# Tuning a minibinder against bacterial acyl carrier protein

Target, a bacterial acyl carrier protein: MADDIERKVIDLIARKKKLDPASVTLDSTFERLGVDSLDAADLLFTFEDDFGIVVPDEVATSMRSVGQVVDGLRRLLSTRAEAD

Starting binder, 94 residues: SEEEEEVRRLEDLVRKVFRQFLGVDVEDDEVEELIRREFLSERDLARAREAKRHFRVLAFLARQIPGVSSRLIEILERAVEVLSEVERELERDQ

In silico complex, binder last:
């Protein structure tokens, strides 16, 4: 489950930016990867749709690295599972 | 061209959001009616807030991207305005 989230995030970002997936790490920042605002919005909407979650605005605006995205999605999915 | 590609990328996102929240392709003349029908009948405040966030992001991006039609910008901004009205109505009724 957790490995699925990390892999999906890395693969999606690498595909969108046409990067080698091996070059995308949890420490990679959006700035260094060249993720612009349109890329970021597309990623956000795709993750919300794929994972069936809502990402609060304050969480979305704080995500600036791959690792932050993975951590944020893990937290939101954990919260959703508890509410079930 | 790069400009045309950027407009196309935005239009793809707009279509995705319309399908996700309204179940339709982009409609100019019906956006207010579609939103009110979708969100007032279900009375789902949380989903209305989610939809508003998505349209607000799209409207902001649309104004930043050269070549985006004024009609698309108006549709997105109207969607945000109508969703704000719906949000207020649902909050008042709770």
């Amino acid at each position: 489950m957790a490995d699925d989230i990390e892999r999906k995030v890395i693969d999606l970002i690498a595909r969108k930016k046409k990067l080698d997936p091996a070059s995308v790490t949890l420490d990679s920042t959006f700035e260094r990867l060249g993720v612009d605002s349109l890329d970021a919005a597309d990623l956000l909407f795709t993750f919300e749709d794929d994972f069936g979650i809502v990402v609060p605005d304050e969480v979305a605006t704080s995500m600036r690295s791959v690792g932050q995205v993975v951590d944020g999605l893990r937290r939101l999915l954990s919260t959703r599972a508890e509410a079930d | 061209s790069e400009e045309e590609e950027e407009v196309r990328r935005l239009e793809d996102l707009v279509r995705k959001v319309f399908r996700q929240f309204l179940g339709v392709d982009v409609e100019d003349d019906e956006v207010e009616e579609l939103i009110r029908r979708e969100f007032l009948s279900e009375r789902d405040l949380a989903r209305a807030r989610e939809a508003k966030r998505h349209f607000r992001v799209l409207a902001f991006l649309a104004r930043q991207i050269p070549g985006v039609s004024s009609r698309l910008i108006e549709i997105l901004e109207r969607a945000v305005e109508v969703l704000s009205e719906v949000e207020r109505e649902l909050e008042r009724d709770q």

The site is mostly helical, with the target's hydrophobic L38 and F45 lying among its acidic D36, D39, D42, E48, D49 and D57. The binder faces it with helices 1 and 3. All structures and binding effects here are computed, not measured. Each round mutates the current lead, meaning the best binder so far, and is compared with it.

## Round 1

With Q to R at position 20 and R to Y at position 56, predicted binding is enhanced. On helix 1, R20 rests against target D49, where glutamine had no steady contact. On helix 3, Y56 gives up a salt bridge to target D57. Their effects can't be separated, and both carry forward.

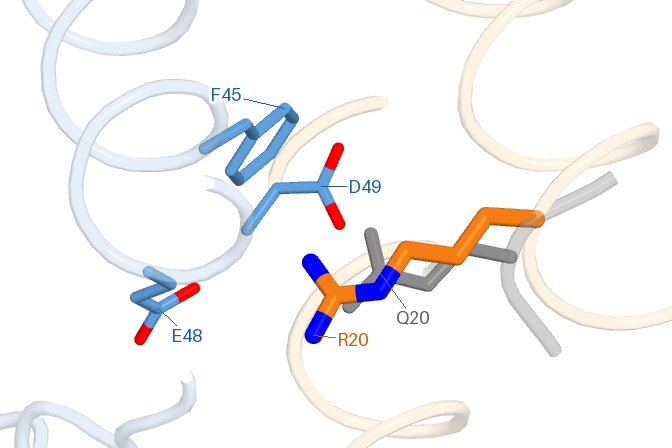
Q to R at position 20 (old side chain gray, new orange), with target F45, E48 and D49 in blue. These views use one predicted model apiece and draw its polar contacts as dashes; the discussion ignores those that don't recur across predictions.

## Round 2

Changing H to R at position 54 increases the binder's predicted affinity. Histidine lay against target F45 and hydrogen-bonded to E48. Arginine keeps the packing and forms salt bridges with target E48 and D49, probably because it combines a long stem with a charged tip. Binder R20 also gains a bridge to target D49, while binder R53 loses one to target D57. The mutation stays.

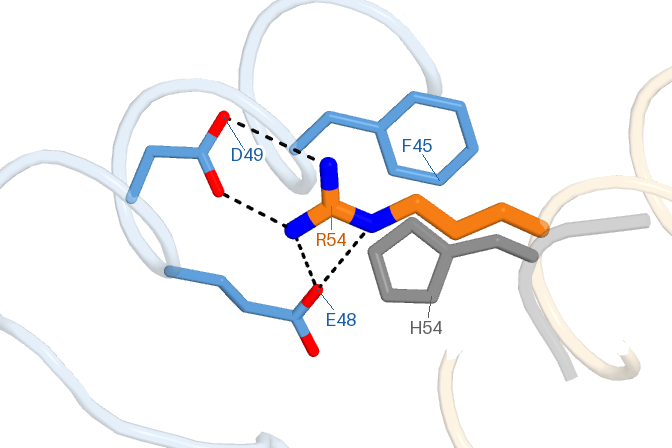
H to R at position 54, with target F45, E48 and D49.

## Round 3

With L to N at position 10 installed, the binder is expected to be far inferior. L10, on helix 1, leaned on target L38, and the variant has no reliable bound pose. A polar amide is presumably a poor partner for that leucine, so L10 stays.

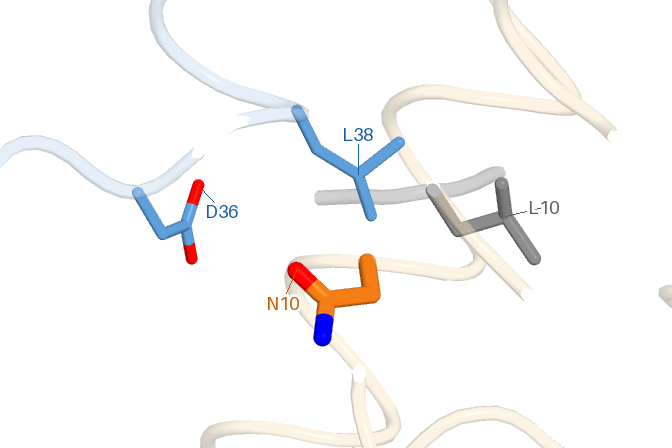
L to N at position 10, with target D36 and L38.

## Round 4

Under K to R at position 16, V to T at position 17 and A to R at position 59, predicted affinity moves upward. R16 keeps lysine's salt bridge to target D42, though it nears the target's own K16. T17 only grazes target F45, where valine packed, and position 59 stays out of contact. Binder R53 regains its bridge to target D57. No single cause stands out, and all three join the current lead.

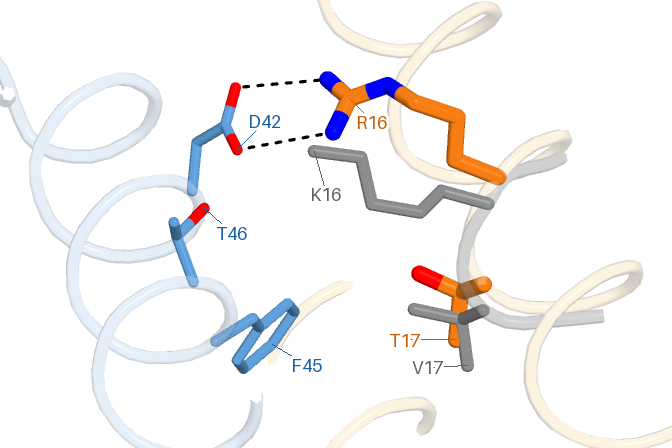
K to R at position 16 and V to T at 17, with target D42, F45 and T46.

## Round 5

With E to I at position 6, L to N at position 13 and R to K at position 54, predicted binding is greatly reduced. No convincing complex emerges. Removing E6 from beside target D36 should ease repulsion, so likelier costs are losing L13's packing against target D42 and F45, or R54's reach. None is kept.

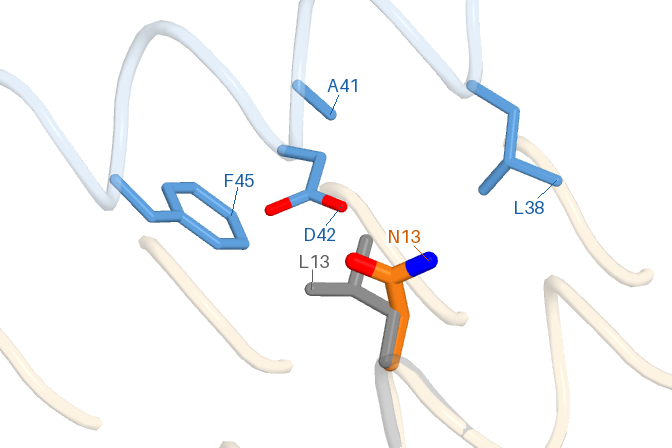
L to N at position 13, overlaid on the earlier pose, with target D42 and F45.

## Round 6

Changing R to K at position 9, L to V at position 10 and R to H at position 53 decreases predicted affinity. K9 still bridges target D36 and D39 but approaches the positive target K17, and V10 still meets target L38. H53 trades salt bridges to target E48 and D57, plus a backbone hydrogen bond to V55, for a hydrogen bond to D57, plausibly a weaker hold. The current lead stands.

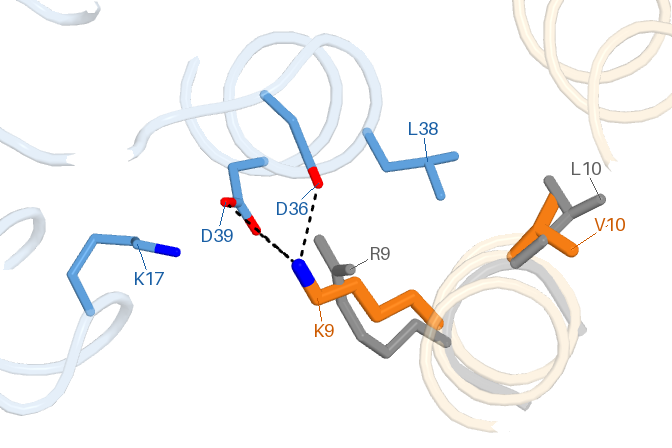
R to K at position 9 and L to V at 10, with target K17, D36, L38 and D39.

## Round 7

With E to R at position 6, E to L at position 50, V to T at position 57 and E to R at position 74, the binder is predicted to be superior. R6 turns repulsion from target D36 into a salt bridge, and L50 removes a negative charge beside target E48 and D49. T57 packs against target F45 as valine did, while R74, on helix 4, makes no steady contact. Better charge matching is the likely reason, and all four carry forward.

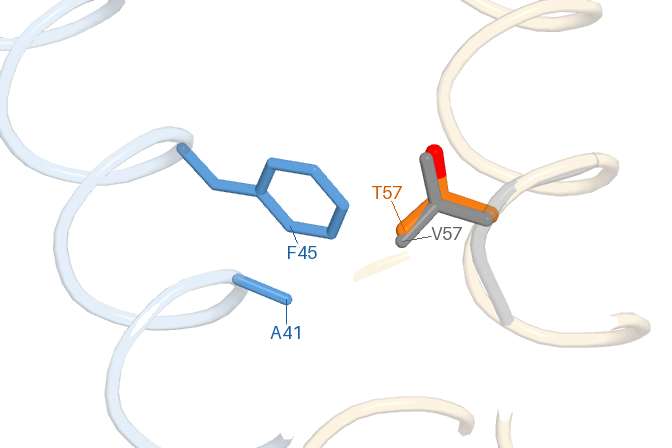
V to T at position 57, with target A41 and F45.

## Round 8

Under R to G at position 9, L to R at position 13 and L to S at position 58, computed affinity drops sharply. The variant can't be placed confidently and is dropped. Glycine removes the side chain that bridged target D36 and D39, and both leucines covered target F45, which probably needs nonpolar neighbours.

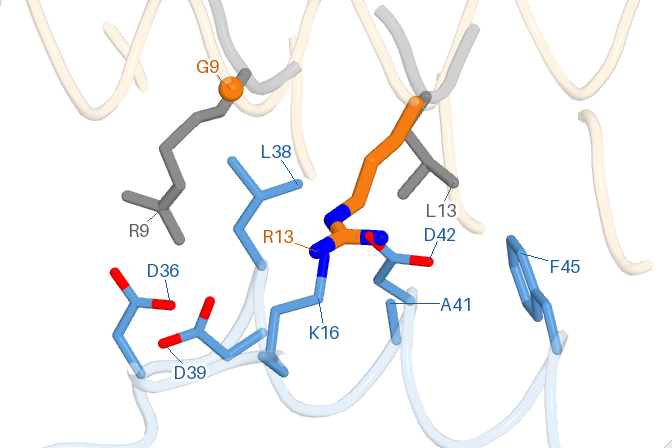
L to R at position 13 and R to G at 9, overlaid on the earlier pose, with target D36, D39 and F45.

## Round 9

With R to A at position 53, R to E at position 54, L to V at position 58 and L to R at position 61, modelled binding is severely reduced. No dependable pose remains. The arginines paired with target D57, E48 and D49, and the leucines covered target F45, S37 and L38, so helix 3 likely loses both charge pairing and packing. The set is discarded.

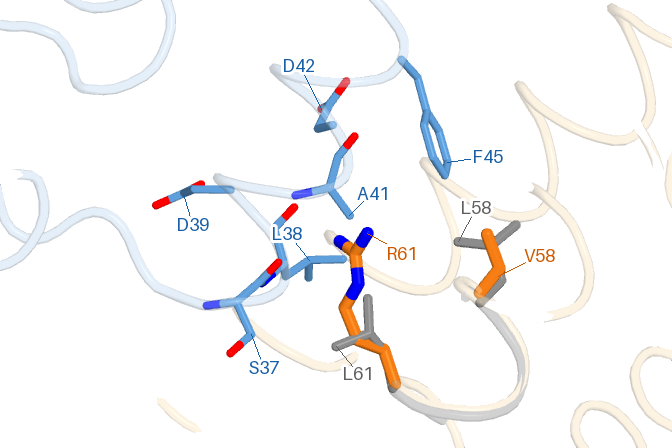
L to R at position 61 and L to V at 58, overlaid on the earlier pose, with target S37, L38 and F45.

## Round 10

Changing R to W at position 6, R to E at position 16, R to F at position 20 and L to A at position 61 greatly decreases predicted affinity. W6 lies against target D36 and L38, and F20 against D49, but neither can form arginine's salt bridge. E16 lets go of target D42, and the small A61 scarcely reaches target L38. Aromatic packing apparently can't cover these losses, so nothing is kept.

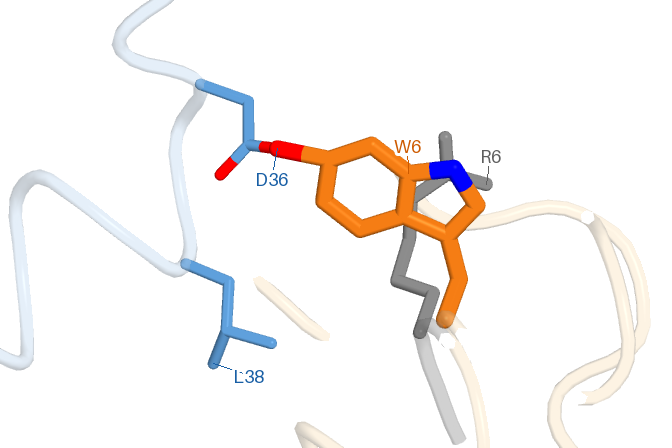
R to W at position 6, with target D36 and L38.

## Round 11

With R to M at position 54 and L to F at position 58 installed, the binder is expected to be much weaker. Its placement becomes uncertain. Methionine can't form salt bridges with target E48 and D49, and phenylalanine may crowd target F45. Either could be responsible, and neither stays.

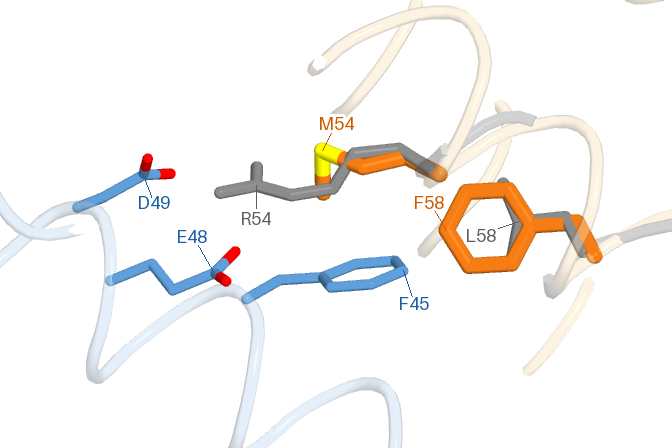
R to M at position 54 and L to F at 58, overlaid on the earlier pose, with target F45, E48 and D49.

## Round 12

Under L to M at position 13, predicted affinity moves downward. Methionine keeps leucine's contacts with target D42 and F45 and adds L38 and A41, so the contacts don't explain the loss. Holding a more flexible side chain still may carry a cost. L13 remains.

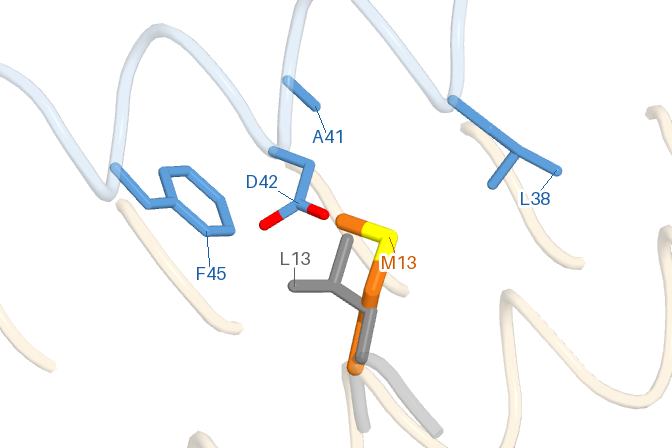
L to M at position 13, with target L38, A41, D42 and F45.

## Round 13

With R to S at position 20, R to H at position 53 and L to T at position 58, computed binding is much reduced. S20 loses target D49, H53 exchanges target V55 and D57 for a hydrogen bond to E48, and T58 only brushes target F45. These shorter side chains seem unable to span the gap, and all are dropped.

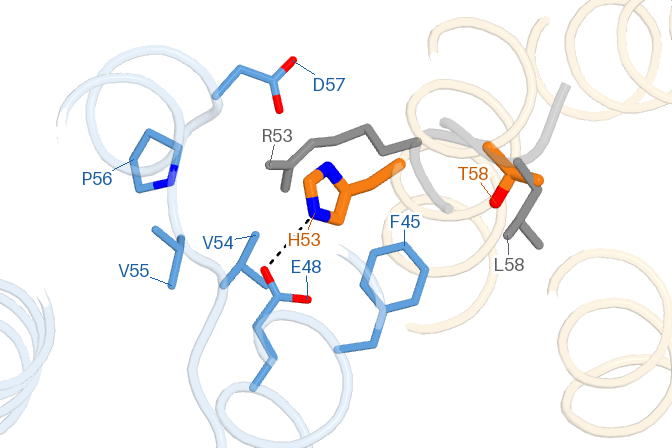
R to H at position 53 and L to T at 58, with target F45, E48, V55 and D57.

## Round 14

Changing L to K at position 50, R to Y at position 54 and I to L at position 65 sharply decreases predicted affinity. K50 settles against target V54, and loop position 65 still just skims target L38. Y54 packs against target F45 and hydrogen-bonds to E48, but the salt bridges to E48 and D49 vanish, a likely cost. Binder R9 also swaps target D36 for D42. The current lead holds.

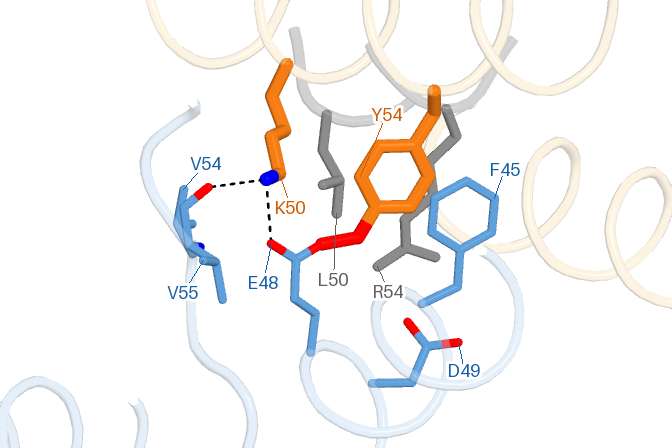
R to Y at position 54 and L to K at 50, with target F45, E48, D49 and V54.

## Round 15

With R to K at position 9, L to A at position 34 and A to I at position 79, the binder is predicted to be roughly equivalent. K9 loses its packing against target L38 and nears target K17, yet still bridges D36 and D39, suggesting that charge matters most here. The other mutations, on helices 2 and 4, lie off the interface. None is adopted.

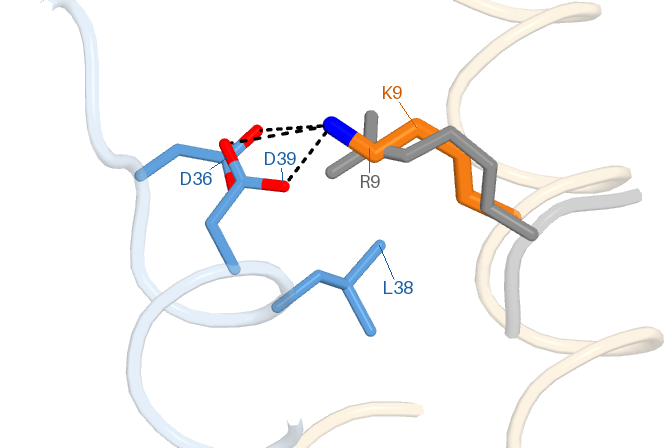
R to K at position 9, with target D36, L38 and D39.

## Round 16

Under R to K at position 9, R to E at position 16, R to Q at position 20 and E to R at position 42, modelled affinity falls. K9 holds target D39 but loses D36, E16 faces target D42 with a like charge, and Q20 only hydrogen-bonds to target D49. Binder R42 has no steady contact. Weaker charge pairing along helix 1 is the probable cause, and the set is dropped.

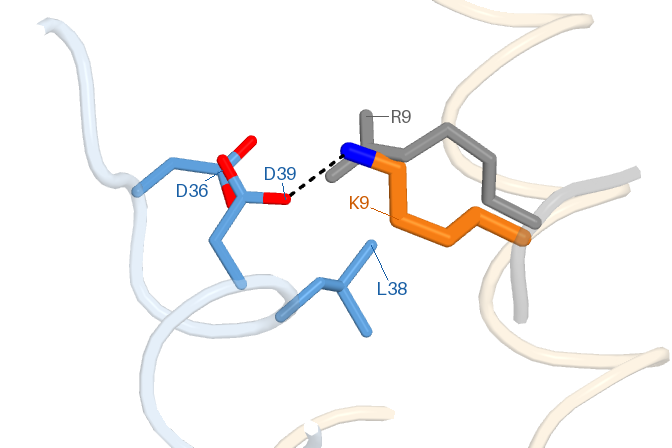
R to K at position 9, with target D36, L38 and D39.

## Round 17

With T to N at position 17, L to A at position 34, E to S at position 81 and S to D at position 84, predicted binding is reduced. N17 meets target F45 more fully than threonine did, and the rest lie off the interface. The contacts offer no clear explanation, and the current lead stays.

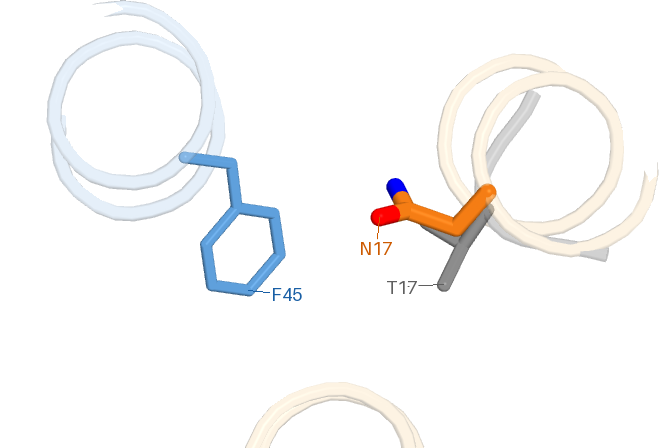
T to N at position 17, with target F45.

## Round 18

Changing R to M at position 9, L to I at position 50 and R to E at positions 53 and 54 greatly decreases predicted affinity. M9 packs against target L38 and D42 but loses its salt bridges, and I50 meets target V54. E53 now sits near target D57 and E58, and E54 near target E48, presumably turning attraction into repulsion. Binder T57 also leaves target F45. None is kept.

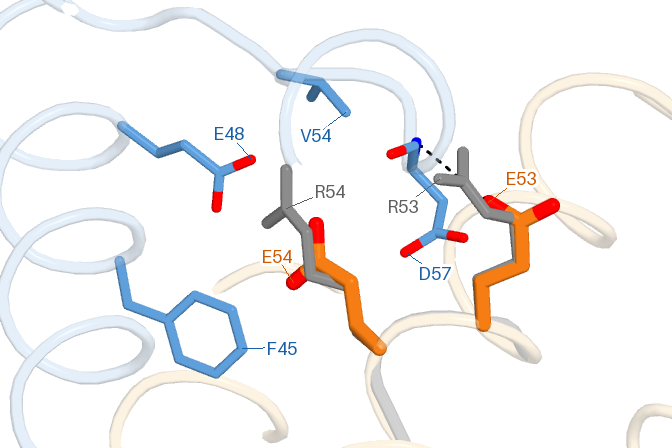
R to E at positions 53 and 54, with the old binder overlaid on the new pose, beside target F45, E48 and D57.

## What the target wants

The best design comes from round 7 and is predicted to bind far better than the start: SEEEERVRRLEDLVRRTFRRFLGVDVEDDEVEELIRREFLSERDLARARLAKRRFYTLRFLARQIPGVSSRLIRILERAVEVLSEVERELERDQ

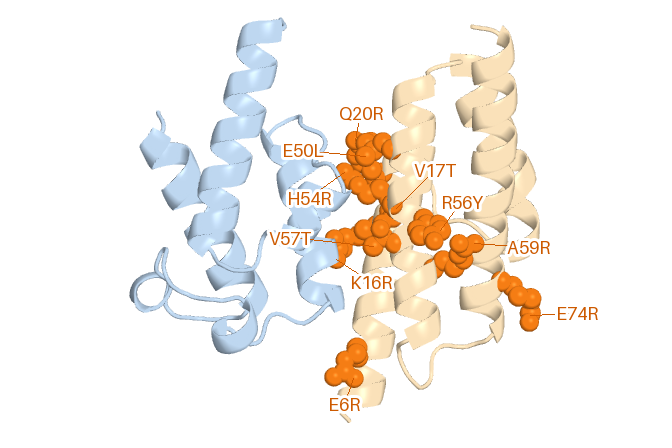
The final complex, target pale blue and binder pale orange, with side chains changed from the start as orange spheres.

The predictions favor a nonpolar centre, with binder L10 and L61 on target L38, and binder L13 and L58 on target F45, where binder T57 also packs. Leucine looks safest at those four positions: asparagine at 10 and even methionine at 13 each lower predicted binding on their own, while the evidence at 58 and 61 comes from combined mutations.

Around that centre they favor long, positive side chains. Reading binder to target, R6 pairs with D36, R9 with D36 and D39, R16 with D42, R20 with D49, R53 with D57, and R54 with E48 and D49. R54 has the cleanest support, and lysine can apparently serve at position 9. The predictions argue against acidic or neutral replacements for these arginines, and against small or polar replacements for the central leucines.